# Side-chain replacements in a minibinder against a thioesterase-like protein

The target is a fluoroacetyl-CoA-specific thioesterase-like domain-containing protein from leotiomyceta.

Target sequence: MSTSTNNSLELNSTRTAISSNAEIDQFPRVLATSRMVAFMEIAAARVLQPLLSPGQLSVGTSINVTHSAPTPVGAKVTAEAKYIGPKGKLYQFEVIAKDEAGEVGRGSHERAIVEIARLENGAKKSGASQ

Starting binder sequence: NYLGGGSPADMLIYALWENAPLLSLEQMEHIYEMLKNSSDPRVAEAVKKALDMVRARDAGNEEEAERIYDEMEAMV

Structure prediction before any mutation:
Amino acid sequence: MSTSTNNSLELNSTRTAISSNAEIDQFPRVLATSRMVAFMEIAAARVLQPLLSPGQLSVGTSINVTHSAPTPVGAKVTAEAKYIGPKGKLYQFEVIAKDEAGEVGRGSHERAIVEIARLENGAKKSGASQ
Amino acid sequence: NYLGGGSPADMLIYALWENAPLLSLEQMEHIYEMLKNSSDPRVAEAVKKALDMVRARDAGNEEEAERIYDEMEAMV
Repeated sequence: MSTSTNNSLELNSTRTAISSNAEIDQFPRVLATSRMVAFMEIAAARVLQPLLSPGQLSVGTSINVTHSAPTPVGAKVTAEAKYIGPKGKLYQFEVIAKDEAGEVGRGSHERAIVEIARLENGAKKSGASQ
Repeated sequence: NYLGGGSPADMLIYALWENAPLLSLEQMEHIYEMLKNSSDPRVAEAVKKALDMVRARDAGNEEEAERIYDEMEAMV
């Protein structure tokens, strides 16, 4: 039984789908896979948030998930991240998303902690004079 | 090959978008002070939006915070 840190982030994501235009077929609007992934990423990031020093953020380095069930717009979705452990400098997670009917997706996710100043210095050099 | 873009500015904008919902106002203000004068105007815009989103969240204005979150997503 895992005793790893578990975080879930409850984000109410409402998608208003207006099909008032001349569409003949109505198709229920559902949670996009990209939004499910964002919820999962935020849940994992929350696990790492206490490890951040000033000037650091975490970033995702990989995501591998299956989105196996649709969720209607307006329904509540909960993402859960279970910290698995380190892999070198990376942090490994199992991620799961659920709605009221049950699991809607799961997979694996990796994150790194990065220095903002290093990223900003790289942007300065890229945007420097021609 | 997870993050889109590939420039350091693109990475920073994406990181701001996904981390900001988790940050305290104090943490976000610190990051804003670091980045508000970025030479990349997209980074400066993104960090201002992140601060505005955290302020809206802390003020209890979930609708405004969600609107800004969606605007930031469009930048990534």

Nothing here is measured in a laboratory: the structures and the outcomes are all computed predictions.

## 1. Tyr2→Phe

Does Tyr2→Phe give the target a stronger partner than the starting binder? No, the prediction is an equivalent one.

Tyr2, in a binder loop, lies against the target strand from Gly60 to Ile63. Phenylalanine, which lacks the hydroxyl, only grazes Thr61, while binder Leu3 settles against that residue and may compensate. The starting binder remains the template, the best design so far, on which the next is built.

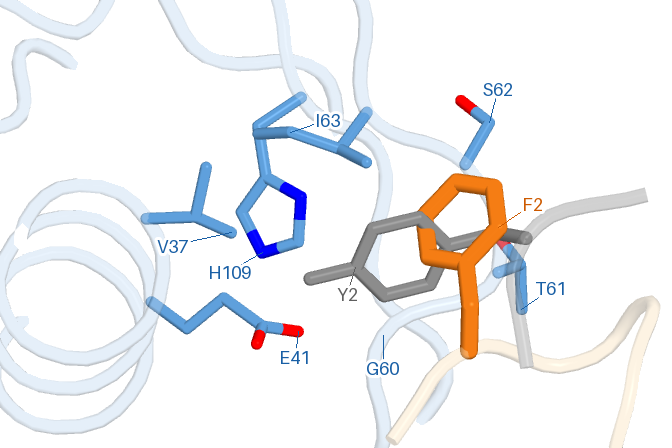
Tyr2→Phe, with the old side chain in gray, the new one in orange and target residues, including Gly60 to Ile63, in blue. These views use one predicted model apiece and draw its polar contacts as dashes; only those that persist from model to model count as bonds in the text.

## 2. Asn19→Phe/Leu35→Ile

Is Asn19→Phe/Leu35→Ile likely to gain or lose affinity? It is predicted to lose a great deal.

In the template, Asn19 in helix 1 touches target Leu57 and hydrogen-bonds to the Ser58 backbone, while Leu35 in helix 2 rests on target Ile116 and Glu120. Phenylalanine's side chain cannot make that bond, and isoleucine branches closer to the backbone than leucine. Either could matter, but this design cannot be placed reliably on the target, so the cause stays open.

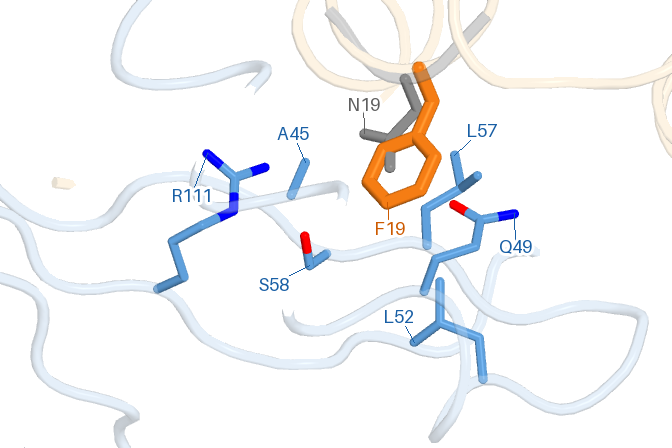
Asn19→Phe, with target Leu57, Ser58 and Arg111.

## 3. Met11→Trp/Ser39→Glu

How does Met11→Trp/Ser39→Glu affect the binder? The design probably matches the template.

Met11 in helix 1 leans on target Leu119, whereas tryptophan finds no lasting partner. Binder loop position 39 has none before or after. Binder Leu22 also loses target Ile42, so neither lost contact appears essential here.

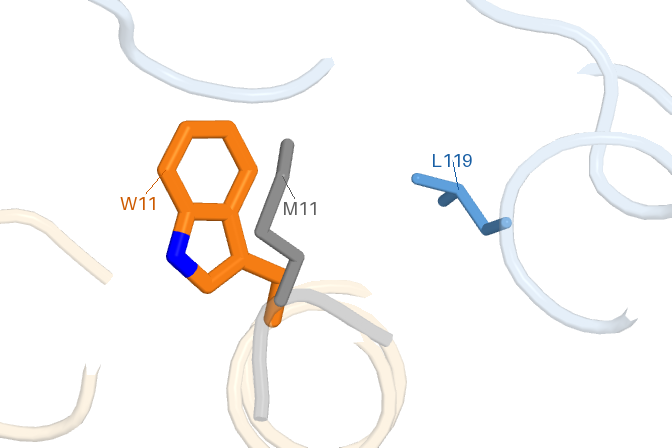
Met11→Trp, with target Leu119.

## 4. Met34→Tyr

Would Met34→Tyr make a stronger partner for the target? No, it is modelled as about equal.

Met34 in helix 2 sits against target Gly55 and Ile116. Tyrosine keeps Ile116 and trades Gly55 for Ala117, and binder Leu3 picks up target Val59. The ring seems to cover this hydrophobic spot about as well as the flexible methionine.

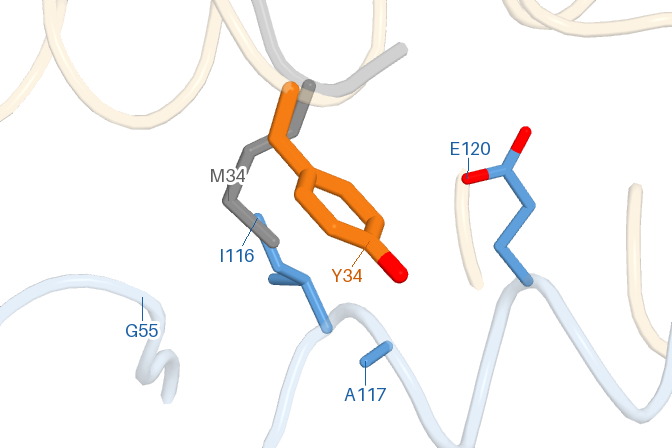
Met34→Tyr, with target Gly55, Ile116 and Ala117.

## 5. Ser39→Gln

Should Ser39→Gln raise or lower affinity? Likely neither; predicted affinity holds.

Neither serine nor the longer glutamine keeps a steady hold on the target from this binder loop, which may be why exchanging one polar group for another matters so little.

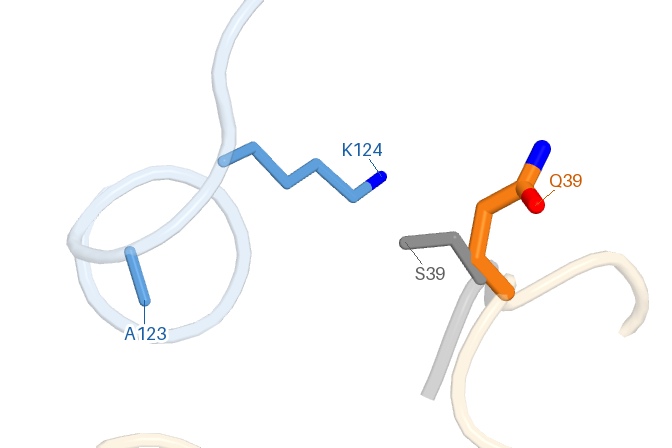
Ser39→Gln, with target Ala123 and Lys124.

## 6. Trp17→Tyr

How does Trp17→Tyr compare with the template? It is predicted to outperform it, and becomes the new template.

Trp17 in helix 1 presses on target Ala38. The smaller tyrosine only brushes it, while neighboring binder Glu18 now nestles against target Glu41. A slimmer ring may let the helix seat more comfortably, though the contacts do not clearly explain the gain.

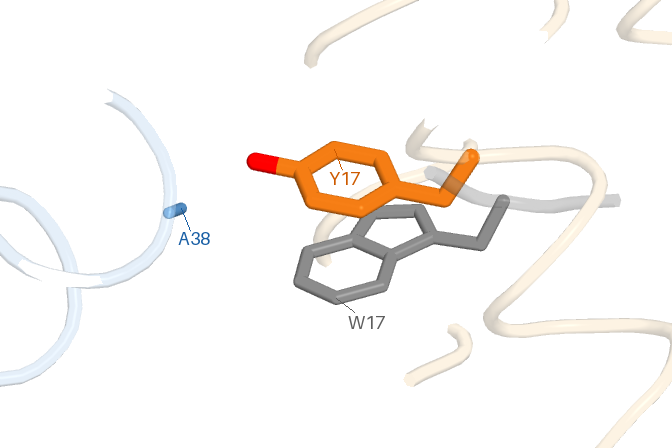
Trp17→Tyr, with target Ala38.

## 7. Ala15→Leu/Glu18→Lys

Does Ala15→Leu/Glu18→Lys give the target a stronger partner? No, the prediction is a far weaker one.

Ala15 in helix 1 skims the target strand from Leu57 to Val59, and leucine bears on Val59. Binder Glu18 forms a salt bridge with target Arg111 but sits near the like-charged Glu41; lysine engages neither. The binder shifts, and its Tyr14 loses the hydrogen bond to Glu41. Added bulk at 15 or a positive charge near Arg111 could be responsible, but the two are not separated.

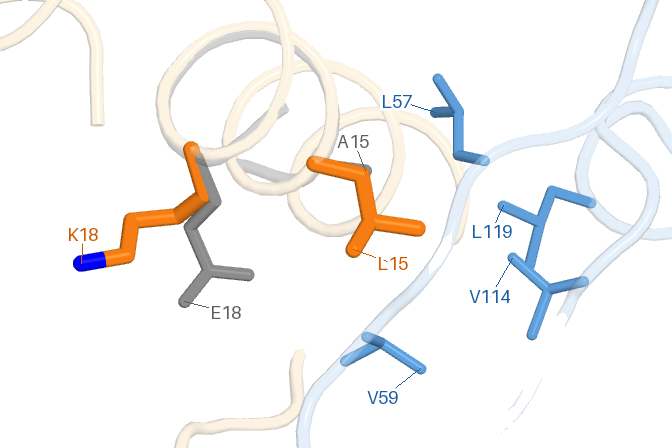
Ala15→Leu/Glu18→Lys, with the old binder laid onto the new pose beside target Leu57, Val59 and Leu119.

## 8. Leu35→Tyr

Is Leu35→Tyr likely to gain or lose affinity? A large loss is predicted.

Tyrosine keeps leucine's contacts with target Ile116 and Glu120 and adds a hydrogen bond to the Ile116 backbone. Binder Leu23 gains target Leu57, but binder Leu12 and Met34 lose target Glu120 and Gly55, respectively. The longer ring may disturb the surrounding fit by more than a hydrogen bond can repay.

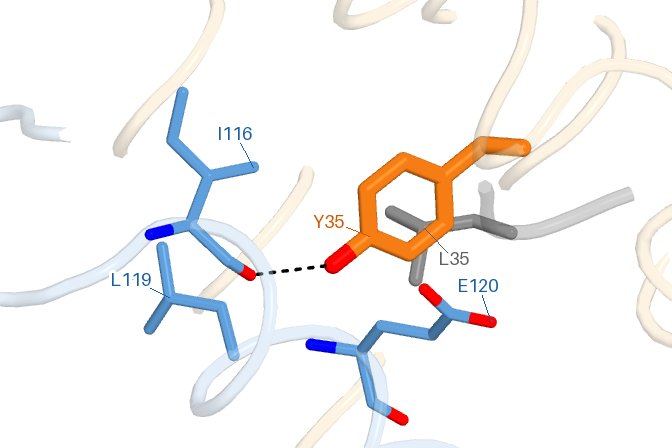
Leu35→Tyr, with target Ile116, Leu119 and Glu120.

## 9. His30→Glu/Tyr69→Trp

What does His30→Glu/Tyr69→Trp do to the binder? The design probably outperforms the template, and both replacements are carried forward.

His30 in helix 2 rests on target Pro54, which glutamate hardly reaches. Tyr69 in helix 4 only grazes target Arg15 and Ile42, whereas tryptophan lies against Arg35, Phe39 and Ile42. Binder Asp70 gains a salt bridge to Arg35 as binder Glu73 loses its packing there, and binder Tyr17 closes on target Ala38. The broad indole covering a largely hydrophobic patch is a plausible cause, although neither replacement is tested alone.

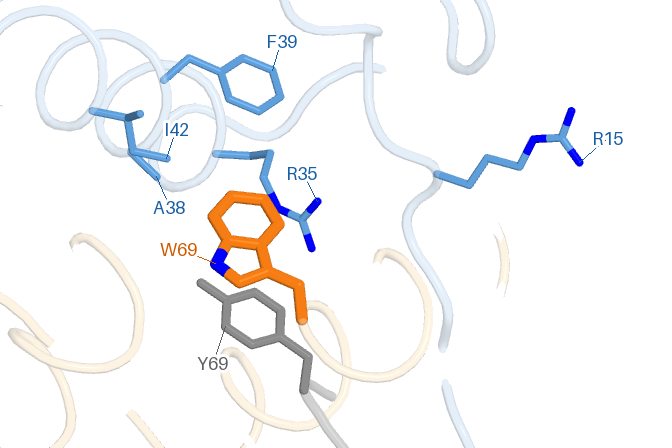
Tyr69→Trp, with target Arg35, Phe39 and Ile42.

## 10. Leu12→His/Tyr17→Asp

Would Leu12→His/Tyr17→Asp make a stronger partner? No, it is modelled as a much weaker one.

In helix 1, Leu12 covers target Leu119 and Glu120, and Tyr17 covers target Ala38. With the replacements the binder moves: histidine merely brushes Ala38, and aspartate forms a salt bridge with target Arg46. Binder Pro8 leaves target Gly122 and Ala123, and binder Tyr14 loses its hydrogen bond to target Glu41. Polar groups at one or both sites probably undo the packing that holds this helix in place.

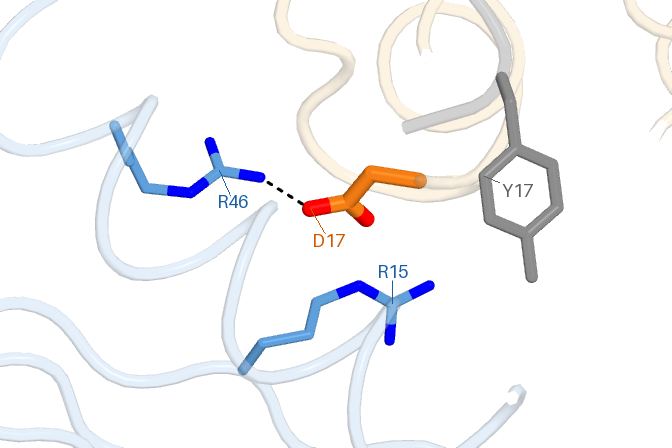
Tyr17→Asp, with the old binder laid onto the new pose beside target Arg15 and Arg46.

## 11. Tyr14→Asn/Leu22→Tyr

Should Tyr14→Asn/Leu22→Tyr raise or lower affinity? Likely neither; affinity is expected to hold.

In helix 1, the short Asn14 gives up tyrosine's hydrogen bond and packing with target Glu41. Tyr22 keeps leucine's contacts with target Ile42, Ala45, Arg46 and Gln49 and hydrogen-bonds to the Ile42 backbone. Binder Asn19 and Gln27 gain hydrogen bonds, while binder Trp69 loses target Arg35 and Phe39. Gains and losses may cancel.

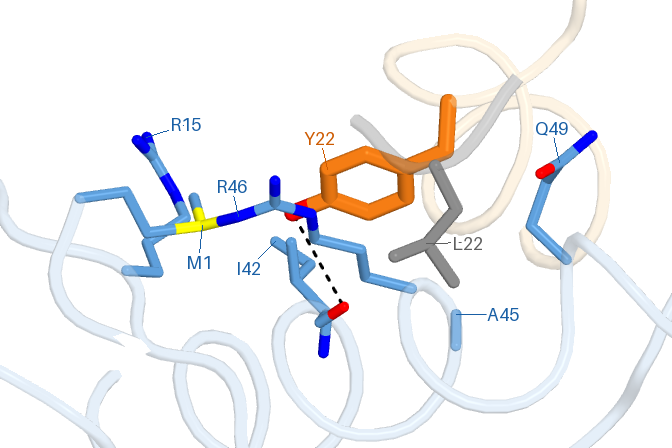
Leu22→Tyr, with target Ile42, Ala45, Arg46 and Gln49.

## 12. Glu18→Ile

How does Glu18→Ile compare with the template? It is predicted to outperform it by a wide margin, and becomes the new template.

Glu18 in helix 1 pairs with target Arg111, at the price of lying close to the negative Glu41. Isoleucine gives up the salt bridge and fits against target Ala38, Glu41 and Ile42. Removing the repulsion and adding nonpolar packing apparently outweigh the lost ion pair.

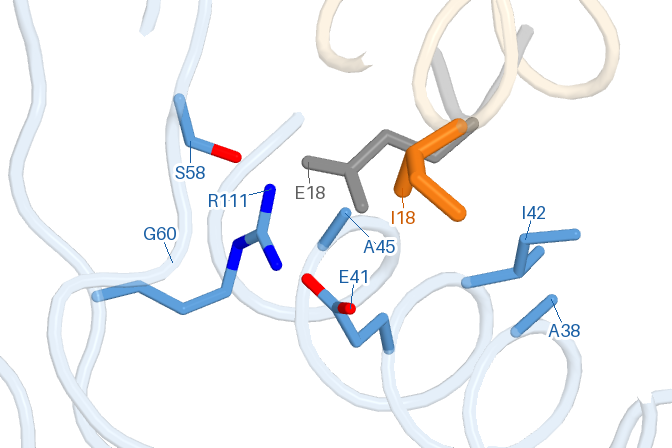
Glu18→Ile, with target Ala38, Glu41, Ile42 and Arg111.

## 13. Asn19→Tyr

Does Asn19→Tyr give the target a stronger partner? No, an equivalent one is predicted.

Tyrosine preserves asparagine's contact with target Leu57 and its hydrogen bond to the Ser58 backbone, adds a bond to Ser58 and reaches Ala45 and Leu52. Binder Tyr2 also gains contacts, but binder Leu23 and Ile31 lose Leu57. The ring may be taking over surface from its neighbors, for no net benefit.

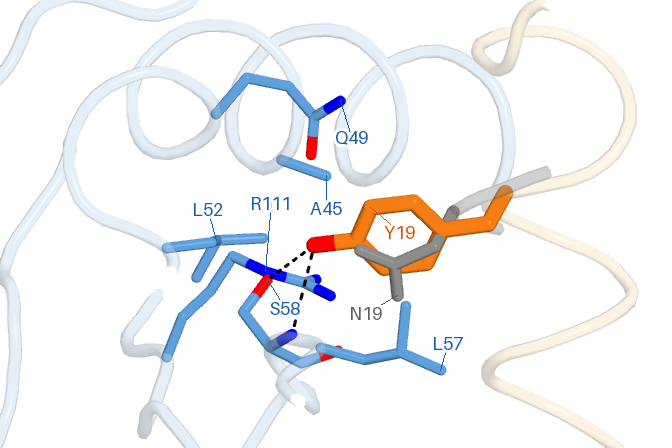
Asn19→Tyr, with target Ala45, Leu52, Leu57 and Ser58.

## 14. Ser39→Thr/Glu73→Met

Is Ser39→Thr/Glu73→Met likely to gain or lose affinity? Probably neither; computed affinity stays about level.

Threonine, like serine, only skims target Lys124 from the binder loop. In helix 4, methionine exchanges Glu73's salt bridge with target Arg35 for packing on the same residue. Arginine offers both a charged tip and a hydrocarbon stem, which may let either side chain serve.

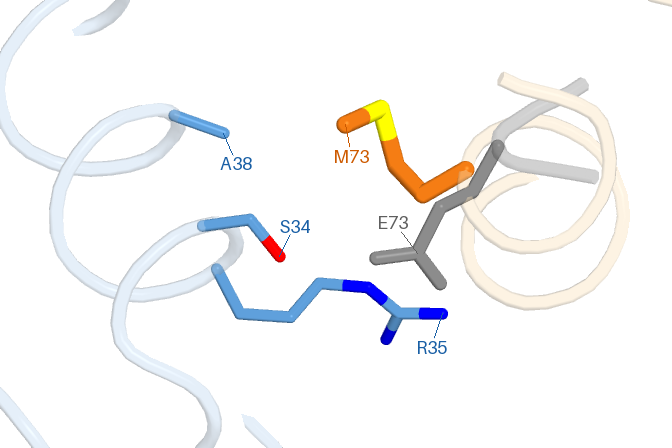
Glu73→Met, with target Ser34, Arg35 and Ala38.

## 15. Asn1→Gln/Leu22→Asn

How does Asn1→Gln/Leu22→Asn affect the binder? The design probably matches the template.

The binder's first residue grazes target Gly60 and Thr61 either way. Leu22 spreads over target Ile42, Ala45, Arg46 and Gln49; asparagine packs against Arg46 alone, but hydrogen-bonds to it and to the Ile42 backbone. These bonds may make up for the lost nonpolar contact.

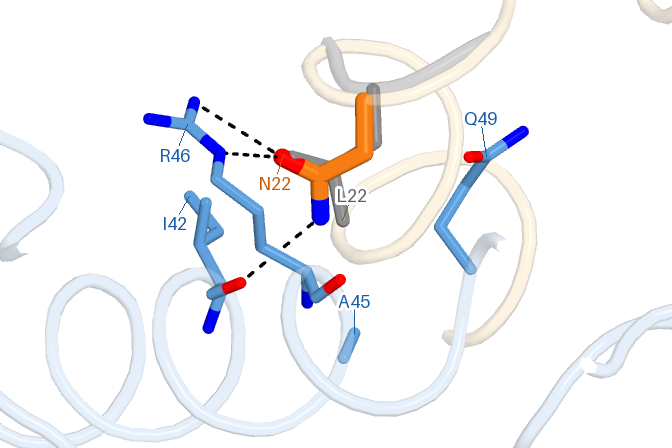
Leu22→Asn, with target Ile42, Ala45, Arg46 and Gln49.

## 16. Glu30→Tyr

Would Glu30→Tyr make a stronger partner? No, it is modelled as about the same.

In the current template, Glu30 in helix 2 rests on target Pro54, and tyrosine extends the contact to Gly55. Covering more of this target loop seems to add little.

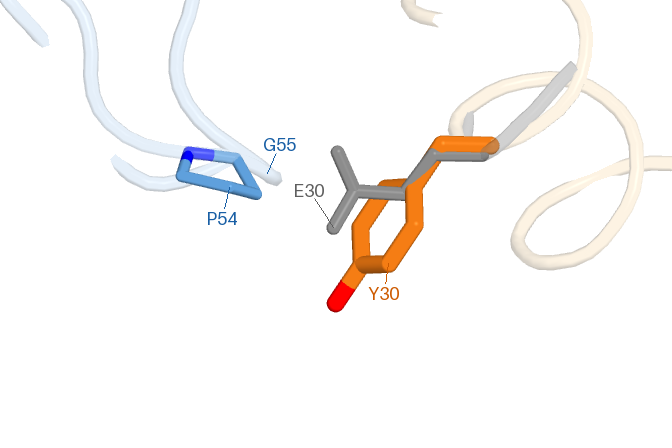
Glu30→Tyr, with target Pro54 and Gly55.

## 17. Ala9→Asp/Ile18→Leu

Should Ala9→Asp/Ile18→Leu raise or lower affinity? It is predicted to lower it sharply.

Ala9 in helix 1 lightly touches target Ala123, whereas aspartate brings a negative charge close to target Glu120. Leu18 keeps isoleucine's contacts with target Ala38, Glu41 and Ile42, and binder Tyr2 gains packing along the target strand. Repulsion is a plausible cause, but a cost from leucine's different shape cannot be excluded.

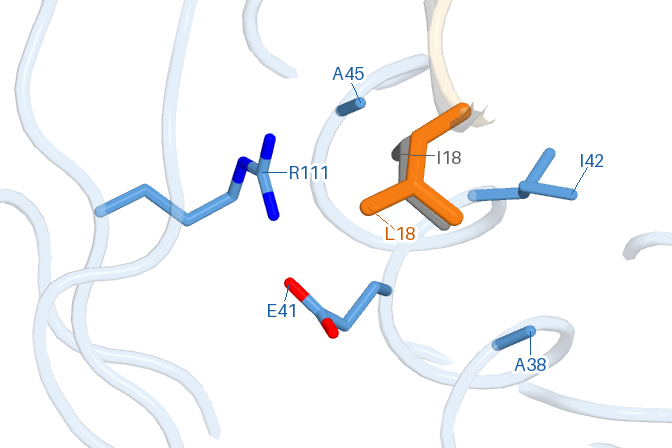
Ile18→Leu, with target Ala38, Glu41 and Ile42.

## What the target wants from a binder

The best design overall is design 12, which carries Trp17→Tyr/Glu18→Ile/His30→Glu/Tyr69→Trp and is predicted to bind far better than the start.

Final binder sequence: NYLGGGSPADMLIYALYINAPLLSLEQMEEIYEMLKNSSDPRVAEAVKKALDMVRARDAGNEEEAERIWDEMEAMV

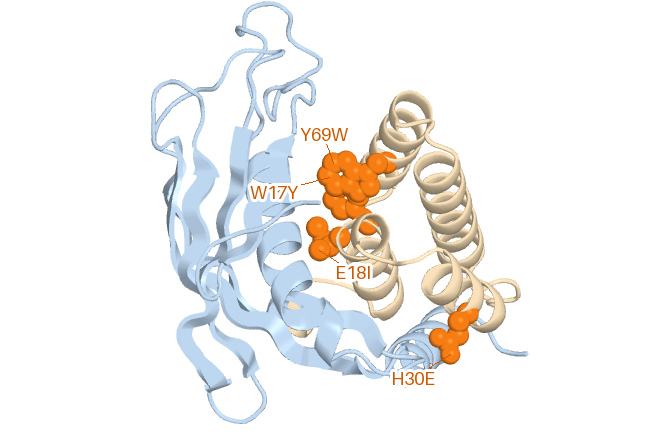
The final complex, with the target in pale blue, the binder in pale orange and side chains that differ from the start as orange spheres.

The predictions favor nonpolar and aromatic packing along the target helix from Arg35 to Ile42. The clearest preference is for isoleucine over glutamate at binder position 18, followed by tyrosine over tryptophan at 17. Trp69 covers the same helix and is favored together with Glu30.

Elsewhere, the favored design keeps hydrophobic Leu12, Ile31, Met34 and Leu35 against the target surface around Leu57, Ile116 and Leu119. Tyrosine is tolerated at 34 but strongly disfavored at 35. Binder Asp70 and Glu73 pair with target Arg35, though the charge at 73 appears dispensable. Binder positions 2, 11, 14, 19, 22, 30 and 39 each accept another side chain in at least one design without a predicted gain or loss.

The predictions argue against placing acidic side chains near target Glu41 and, less certainly, Glu120. On the evidence of paired replacements only, they also caution against polar residues at binder positions 12 and 17, and against extra bulk at 15 combined with lysine at 18. They do not reward a new hydrogen bond or salt bridge that comes at the expense of the surrounding fit.